The target is the sulfur carrier protein ThiS.

Target sequence: MTILLNGEEREIPAGMTVGELLRSLGLGGKPVAVERNLEVVPLAKHAETGLQAGDRLEIVTLVGGG

Starting binder sequence: SLEEAKGIIATVAKHVDDPEELGAMLFNFGDAMDVEDETVKEVVKEERPDLYDEFVKELEEAKKNPSKNAAKDLKKIAKVLEAAQ

All structures and binding outcomes here are computed predictions; none comes from an experiment.

## Variant 1

Problem: What happens when the starting binder gains D31S in helix 2 and A70P in helix 5?

Solution: The predicted effect is positive, and this variant becomes the parent sequence. The binder's Pro70 gives up a backbone hydrogen bond to target Glu35 and rests against target Leu38 and Val40. Binder Ser31 only grazes Val40, where aspartate packed. Covering a nonpolar patch with the proline ring may help, though neither mutation is tested alone.

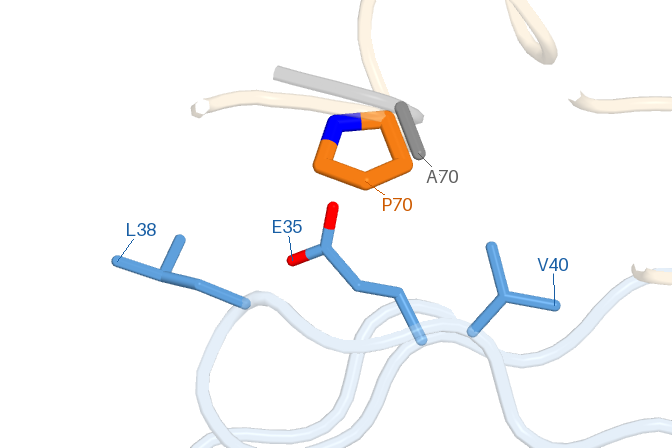
A70P, with the old side chain gray, the new one orange, and target Glu35, Leu38 and Val40 blue. These views use one predicted model apiece and draw its polar contacts as dashes; a bond that most other predictions lack is treated as absent in the text.

## Variant 2

Problem: How does the binder fare with two aromatic mutations, S31W in helix 2 and L74Y in helix 5?

Solution: The pair has a negative predicted effect and is dropped. Trp31 meets target Val40, and Tyr74 keeps leucine's partners, target Ala33 and Val60. However, binder Pro70 loses its packing against target Leu38, as does binder Ala71 against target Glu35. The added bulk may nudge helix 5 out of place.

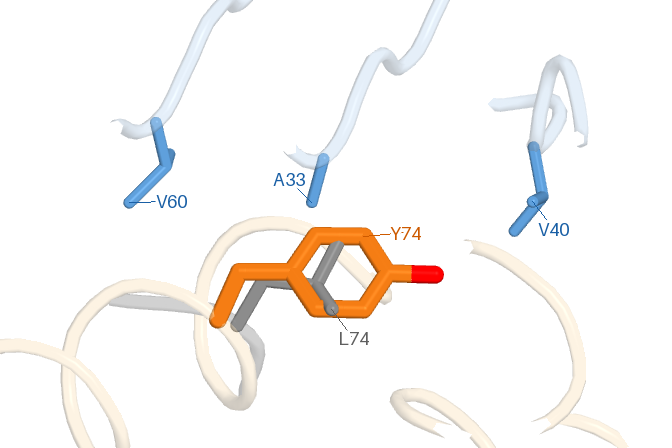
L74Y beside target Ala33, Val40 and Val60.

## Variant 3

Problem: What follows from the loop mutations D34Q and N69S, together with K75A in helix 5?

Solution: Their predicted effect is negative, so the parent sequence stands. Ala75 cannot form lysine's salt bridge with target Glu58 and hardly reaches target Val60. Gln34 lies against target Pro42 and Leu43 but lacks aspartate's hydrogen bonds to the Leu43 and Ala44 backbone. Ser69, like asparagine, only brushes target Glu35. The lost polar interactions are a plausible cause.

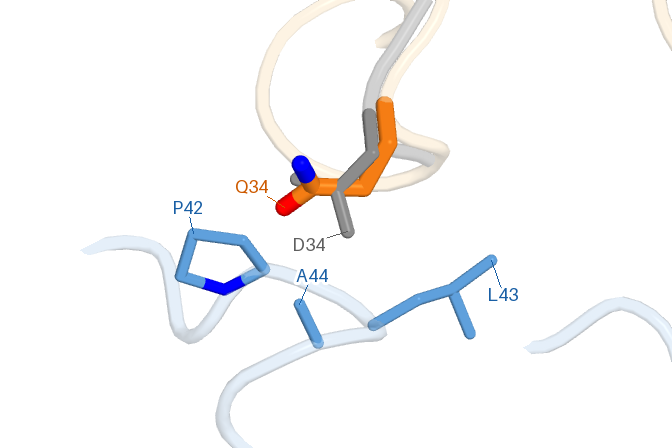
D34Q with target Pro42, Leu43 and Ala44.

## Variant 4

Problem: What do M33Y in helix 2 and P70R in helix 5 do together?

Solution: The predicted effect is strongly negative, and neither is kept. Tyr33 retains methionine's contacts with target Pro31, Leu43 and Leu62, and adds a hydrogen bond to the backbone of target Val32. But Arg70 loses target Leu38, and binder Asp34 and Ala71 lose packing against target Leu43 and Glu35, respectively. The larger side chains may disturb their neighbours more than a new bond can repay.

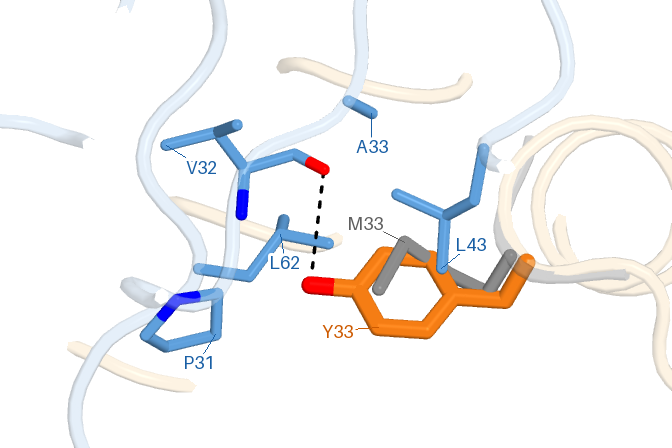
M33Y among target Pro31, Val32, Ala33, Leu43 and Leu62.

## Variant 5

Problem: How does the loop mutation D34M combine with L81Y in helix 5?

Solution: This variant is discarded, with a strongly negative predicted effect. Met34 replaces hydrogen bonds to the target backbone with packing against target Pro42, Leu43 and Ala44. Tyr81 keeps target Val63 but loses Leu62, which also parts from binder Ile77. Loosening the nonpolar cluster around that target leucine may be the cost.

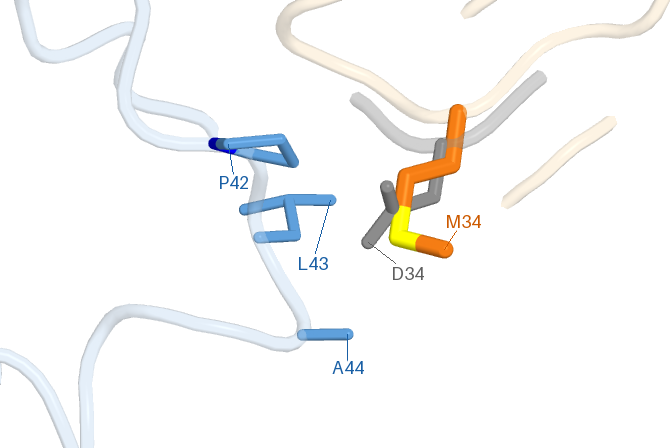
D34M next to target Pro42, Leu43 and Ala44.

## Variant 6

Problem: What is the effect of L74M alone, a swap of one nonpolar residue for another in helix 5?

Solution: It is predicted to be strongly negative, so Leu74 stays. Methionine touches the same target residues, Ala33 and Val60, while binder Met33 shifts from target Pro31 to Val32. These small changes hardly explain so large an effect. Branched leucine may fit this spot more snugly than the longer, more flexible methionine.

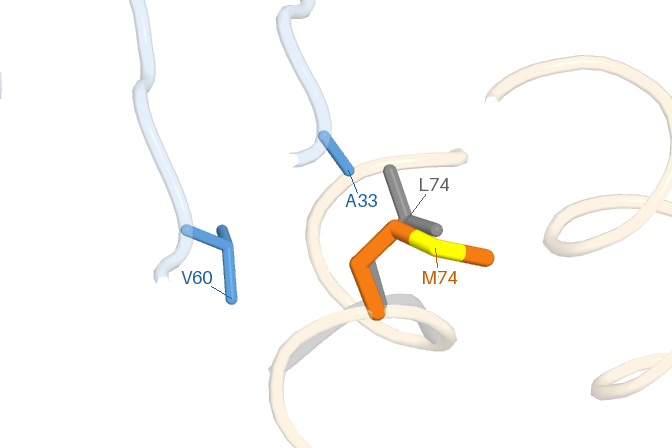
L74M facing target Ala33 and Val60.

## Variant 7

Problem: What does N69H do in the loop just before helix 5?

Solution: Its predicted effect is positive, and His69 joins the parent sequence. Asparagine only skims target Glu35; the histidine ring skims both Glu35 and Leu38. Farther along, binder Leu81 gains contact with target Gly64. The improvement belongs to this one mutation, although such light contacts leave the reason uncertain.

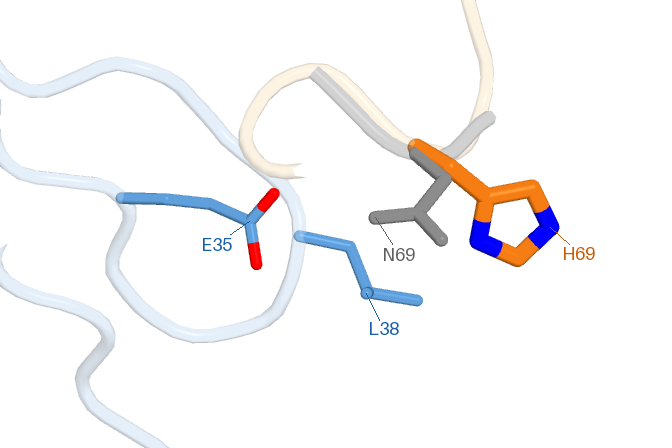
N69H near target Glu35 and Leu38.

## Variant 8

Problem: What if two acidic residues are replaced, through E4S in helix 1 and D34L in the loop after helix 2?

Solution: The predicted effect is neutral, and the parent sequence is retained. Ser4 loses a faint contact with target Pro31, and binder Leu81 leaves target Gly64. Leu34 sheds aspartate's hydrogen bonds but nestles against target Pro42, Leu43 and Ala44. Those bonds therefore seem replaceable, perhaps by suitably shaped nonpolar packing.

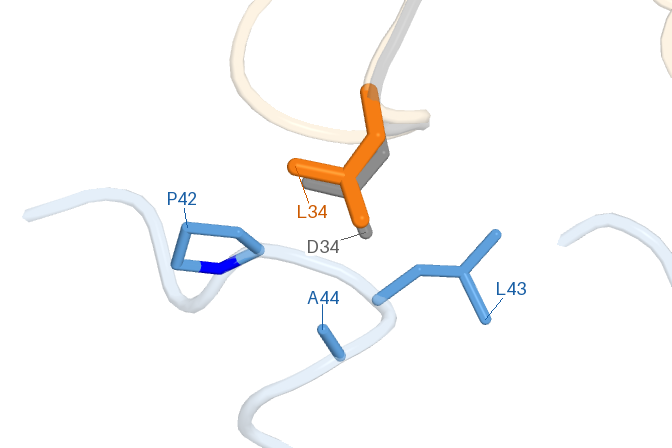
D34L alongside target Pro42, Leu43 and Ala44.

## Variant 9

Problem: How does the binder respond to M33I in helix 2 and K75Y in helix 5?

Solution: A negative predicted effect rules out the pair. The shorter Ile33 holds target Leu62 but no longer reaches Pro31 or Leu43. Tyr75 still meets target Val60 and hydrogen bonds to target Glu58, but without a charge it forms no salt bridge. Either loss could account for the outcome.

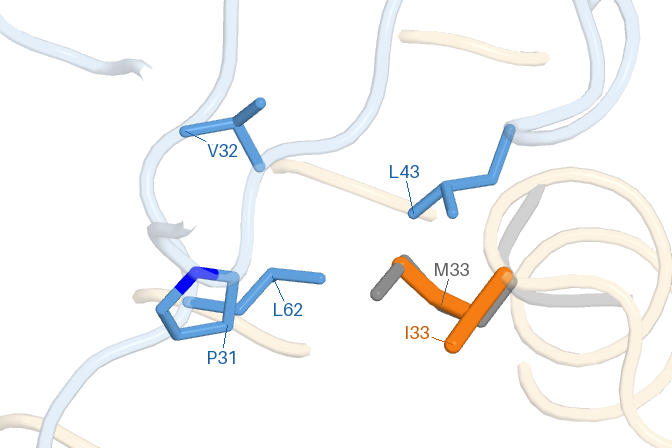
M33I with target Pro31, Val32, Leu43 and Leu62.

## Variant 10

Problem: What comes of S31M in helix 2 and Q85F at the binder's C terminus?

Solution: Together they have a negative predicted effect and are set aside. Met31 stays at the fringe of target Val40 and Pro42, much as serine does. Phe85 trades a slight contact with target Val63 for packing against Gly64 and Gly65. The contacts do not explain the decline, though glycines offer an aromatic ring little shelter from water.

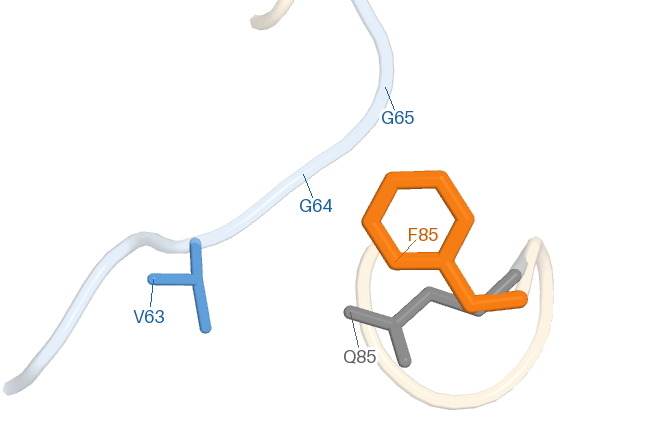
Q85F beside target Val63, Gly64 and Gly65.

## Variant 11

Problem: What happens with S31L in helix 2 and D73F in helix 5?

Solution: The predicted effect is positive, and both enter the parent sequence. Leu31 settles against target Val40, which serine only grazes, pairing two nonpolar side chains. Binder position 73 has no lasting target contact before or after. Leucine offers the more visible explanation, but Phe73 could contribute indirectly.

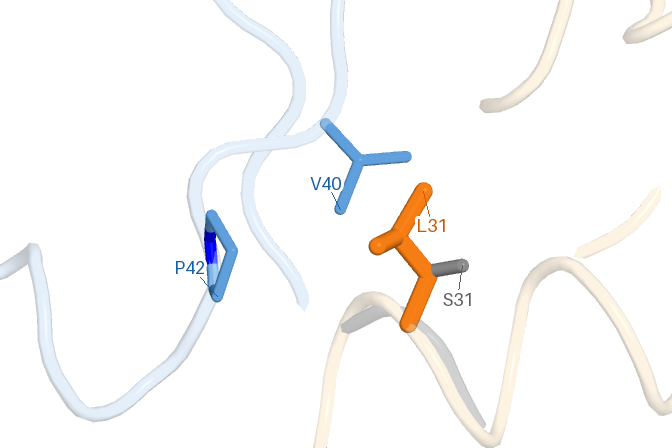
S31L next to target Val40 and Pro42.

## Variant 12

Problem: What do A5P in helix 1, F27Y in helix 2 and E60A in helix 4 do as a set?

Solution: All three are carried forward, since their predicted effect is positive. None of these binder positions steadily touches the target in either form, so contacts give no explanation. An effect on the binder's own fold or charge is possible, and no single mutation can be credited.

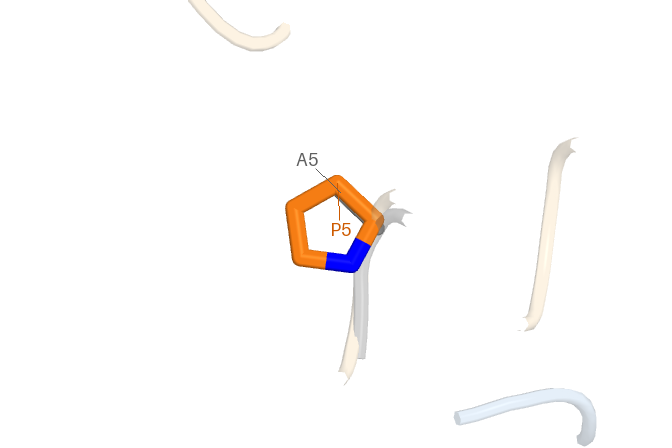
A5P, with no target residue close enough to be drawn.

## Variant 13

Problem: How do M33Q in helix 2, A78L in helix 5 and the terminal Q85V work out?

Solution: The predicted effect is negative, leaving the parent sequence unchanged. Gln33 hydrogen bonds to the backbone of target Val32 and keeps target Leu62, but abandons Pro31 and Leu43. Leu78 presses against target Val60, which alanine barely reaches, and Val85 meets target Gly65. A polar amide may suit methionine's nonpolar surroundings poorly, though the other mutations could share the blame.

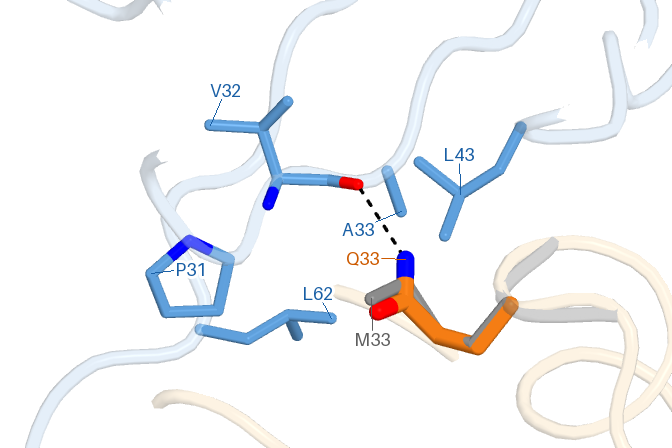
M33Q among target Pro31, Val32, Ala33, Leu43 and Leu62.

## Variant 14

Problem: What does L74M do on its own in the current parent sequence?

Solution: Here the predicted effect is negative, though less severe than in variant 6, and Leu74 remains. Met74 again contacts target Ala33 and Val60, while binder Pro70 gains packing against target Glu35. Two isolated tests now favor leucine, suggesting that side-chain shape matters even when the partners stay the same.

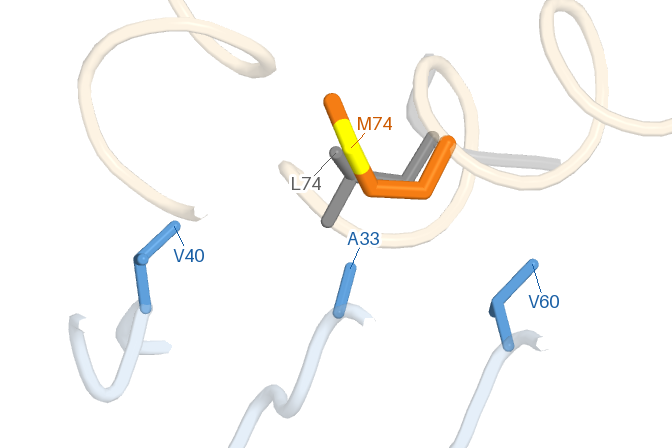
L74M with target Ala33, Val40 and Val60.

## Variant 15

Problem: What results from replacing two isoleucines, through I8M in helix 1 and I77F in helix 5?

Solution: The predicted effect is neutral, and neither is adopted. Ile8 scarcely touches target Leu62, whereas Met8 lies against both Leu62 and target Pro31. Phe77 maintains the existing contact with Leu62. Extra nonpolar contact brings no evident benefit, perhaps because this target leucine is already well covered.

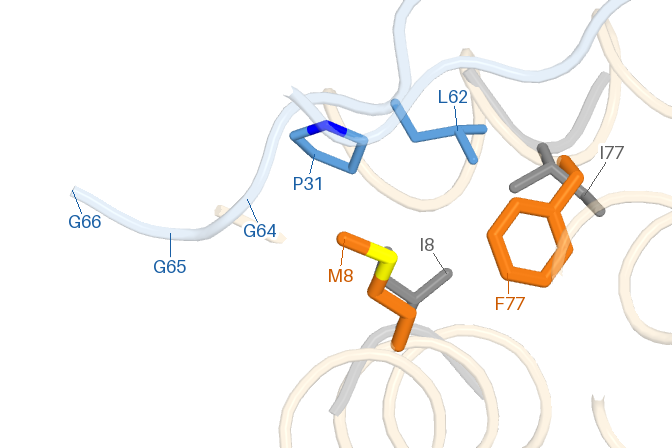
I8M and I77F with target Pro31, Leu62 and Gly64 to Gly66.

## Variant 16

Problem: How does the binder fare with G7T in helix 1, plus P70Q and L74Q in helix 5?

Solution: The set has a strongly negative predicted effect and is dropped. Thr7 loses a marginal contact with target Gly65. Gln70 restores the backbone hydrogen bond to target Glu35 and keeps Val40, but loses Leu38. Gln74 places a polar amide against target Ala33 and Val60, whose side chains cannot hydrogen bond. That mismatch is a likely contributor, given how sensitive position 74 is.

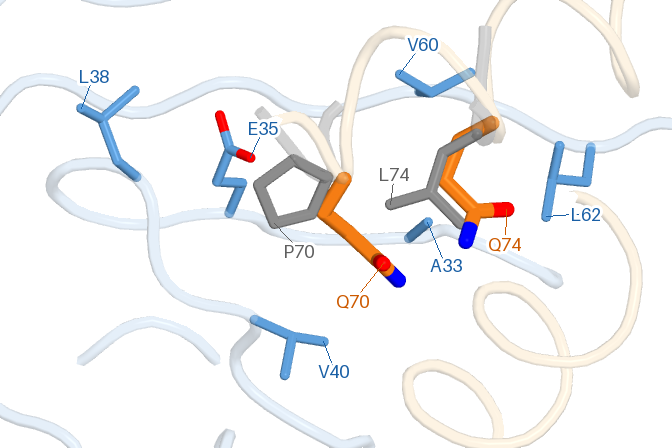
L74Q and P70Q with target Ala33, Glu35, Leu38, Val40, Val60 and Leu62.

## Variant 17

Problem: What follows from E4Q in helix 1 and A32I in helix 2?

Solution: The predicted effect is strongly negative, and the parent sequence stands. This variant cannot be placed reliably on the target, so its contacts are unknown. In the parent, Glu4 touches target Pro31, while Ala32 sits against target Ala33 and shares a backbone-to-backbone hydrogen bond with target Leu43. So close an approach probably leaves no room for isoleucine, although A32I is not tested alone.

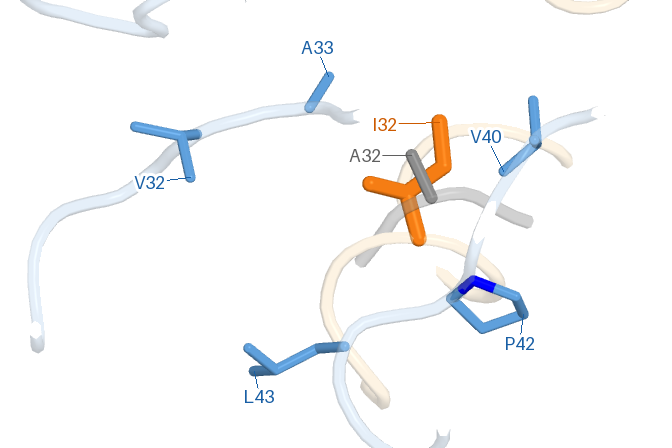
A32I with target Val32, Ala33, Val40, Pro42 and Leu43.

## Variant 18

Problem: What happens when the loop mutation D34W accompanies A71N in helix 5?

Solution: Both are rejected, as the predicted effect is strongly negative. Trp34 rests on target Pro42 and Ala44 without aspartate's hydrogen bonds, while Asn71 preserves alanine's contacts with target Glu35 and Glu58. Nearby, binder Met33 loses target Leu43, and binder Lys75 loses both its Glu58 salt bridge and its contact with target Val60. The bigger residues may displace these neighbours.

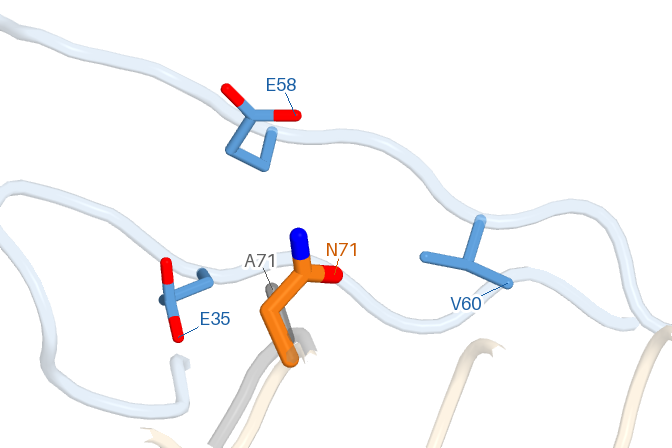
A71N beside target Glu35, Glu58 and Val60.

## Variant 19

Problem: What is the effect of I77L, which moves a side-chain branch in helix 5?

Solution: It is predicted to be neutral, so Ile77 stays. Leu77 has only a light contact with target Leu62, where isoleucine packs, and binder Pro70 gains contact with target Glu35. Together with variant 15, this suggests that position 77 tolerates several nonpolar shapes.

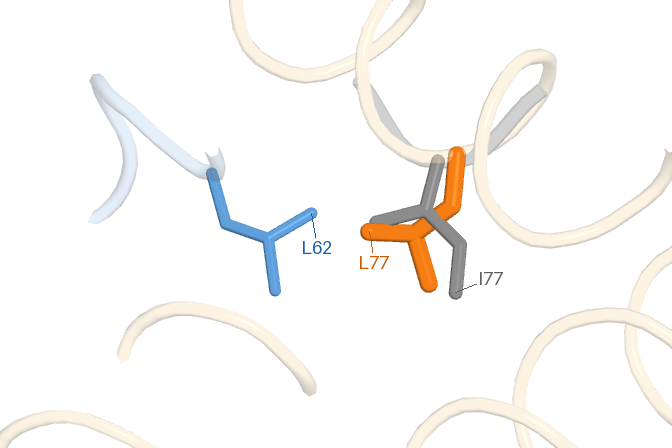
I77L near target Leu62.

## The final design

The best design overall is variant 12, which is predicted to be a large improvement on the start. It carries A5P, F27Y, D31L (by way of serine), E60A, N69H, A70P and D73F.

Final binder sequence: SLEEPKGIIATVAKHVDDPEELGAMLYNFGLAMDVEDETVKEVVKEERPDLYDEFVKELAEAKKNPSKHPAKFLKKIAKVLEAAQ

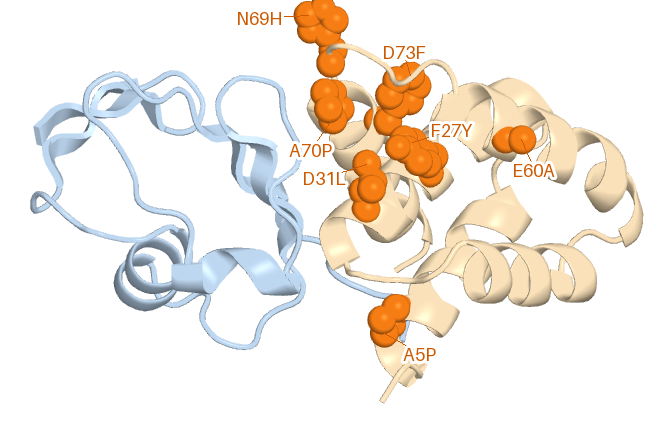
The whole final complex, with the target pale blue, the binder pale orange and side chains that differ from the start as orange spheres.

## What ThiS wants from a binder

The predictions favor a closely fitted, mostly nonpolar interface carried by binder helices 2 and 5. On helix 2, they favor leucine at 31 against target Val40, a small alanine at 32 where the backbones meet, and methionine at 33 spanning target Pro31, Leu43 and Leu62. Binder Asp34 hydrogen bonds to the target backbone, though leucine there is tolerated alongside E4S.

Around helix 5, the predictions favor binder His69, Pro70 over target Leu38 and Val40, a small Ala71, and Lys75 paired with target Glu58. The best-supported preference is binder Leu74 against target Ala33 and Val60. Binder Phe29, Ile77 and Leu81 supply nonpolar cover for target Leu62.

The predictions argue against methionine at binder position 74. With less certainty, because the mutations come in groups, they also disfavor bulk at 32 and 71, glutamine or tyrosine at 33 and 74, tyrosine at 81, and removal of the positive charge at 75.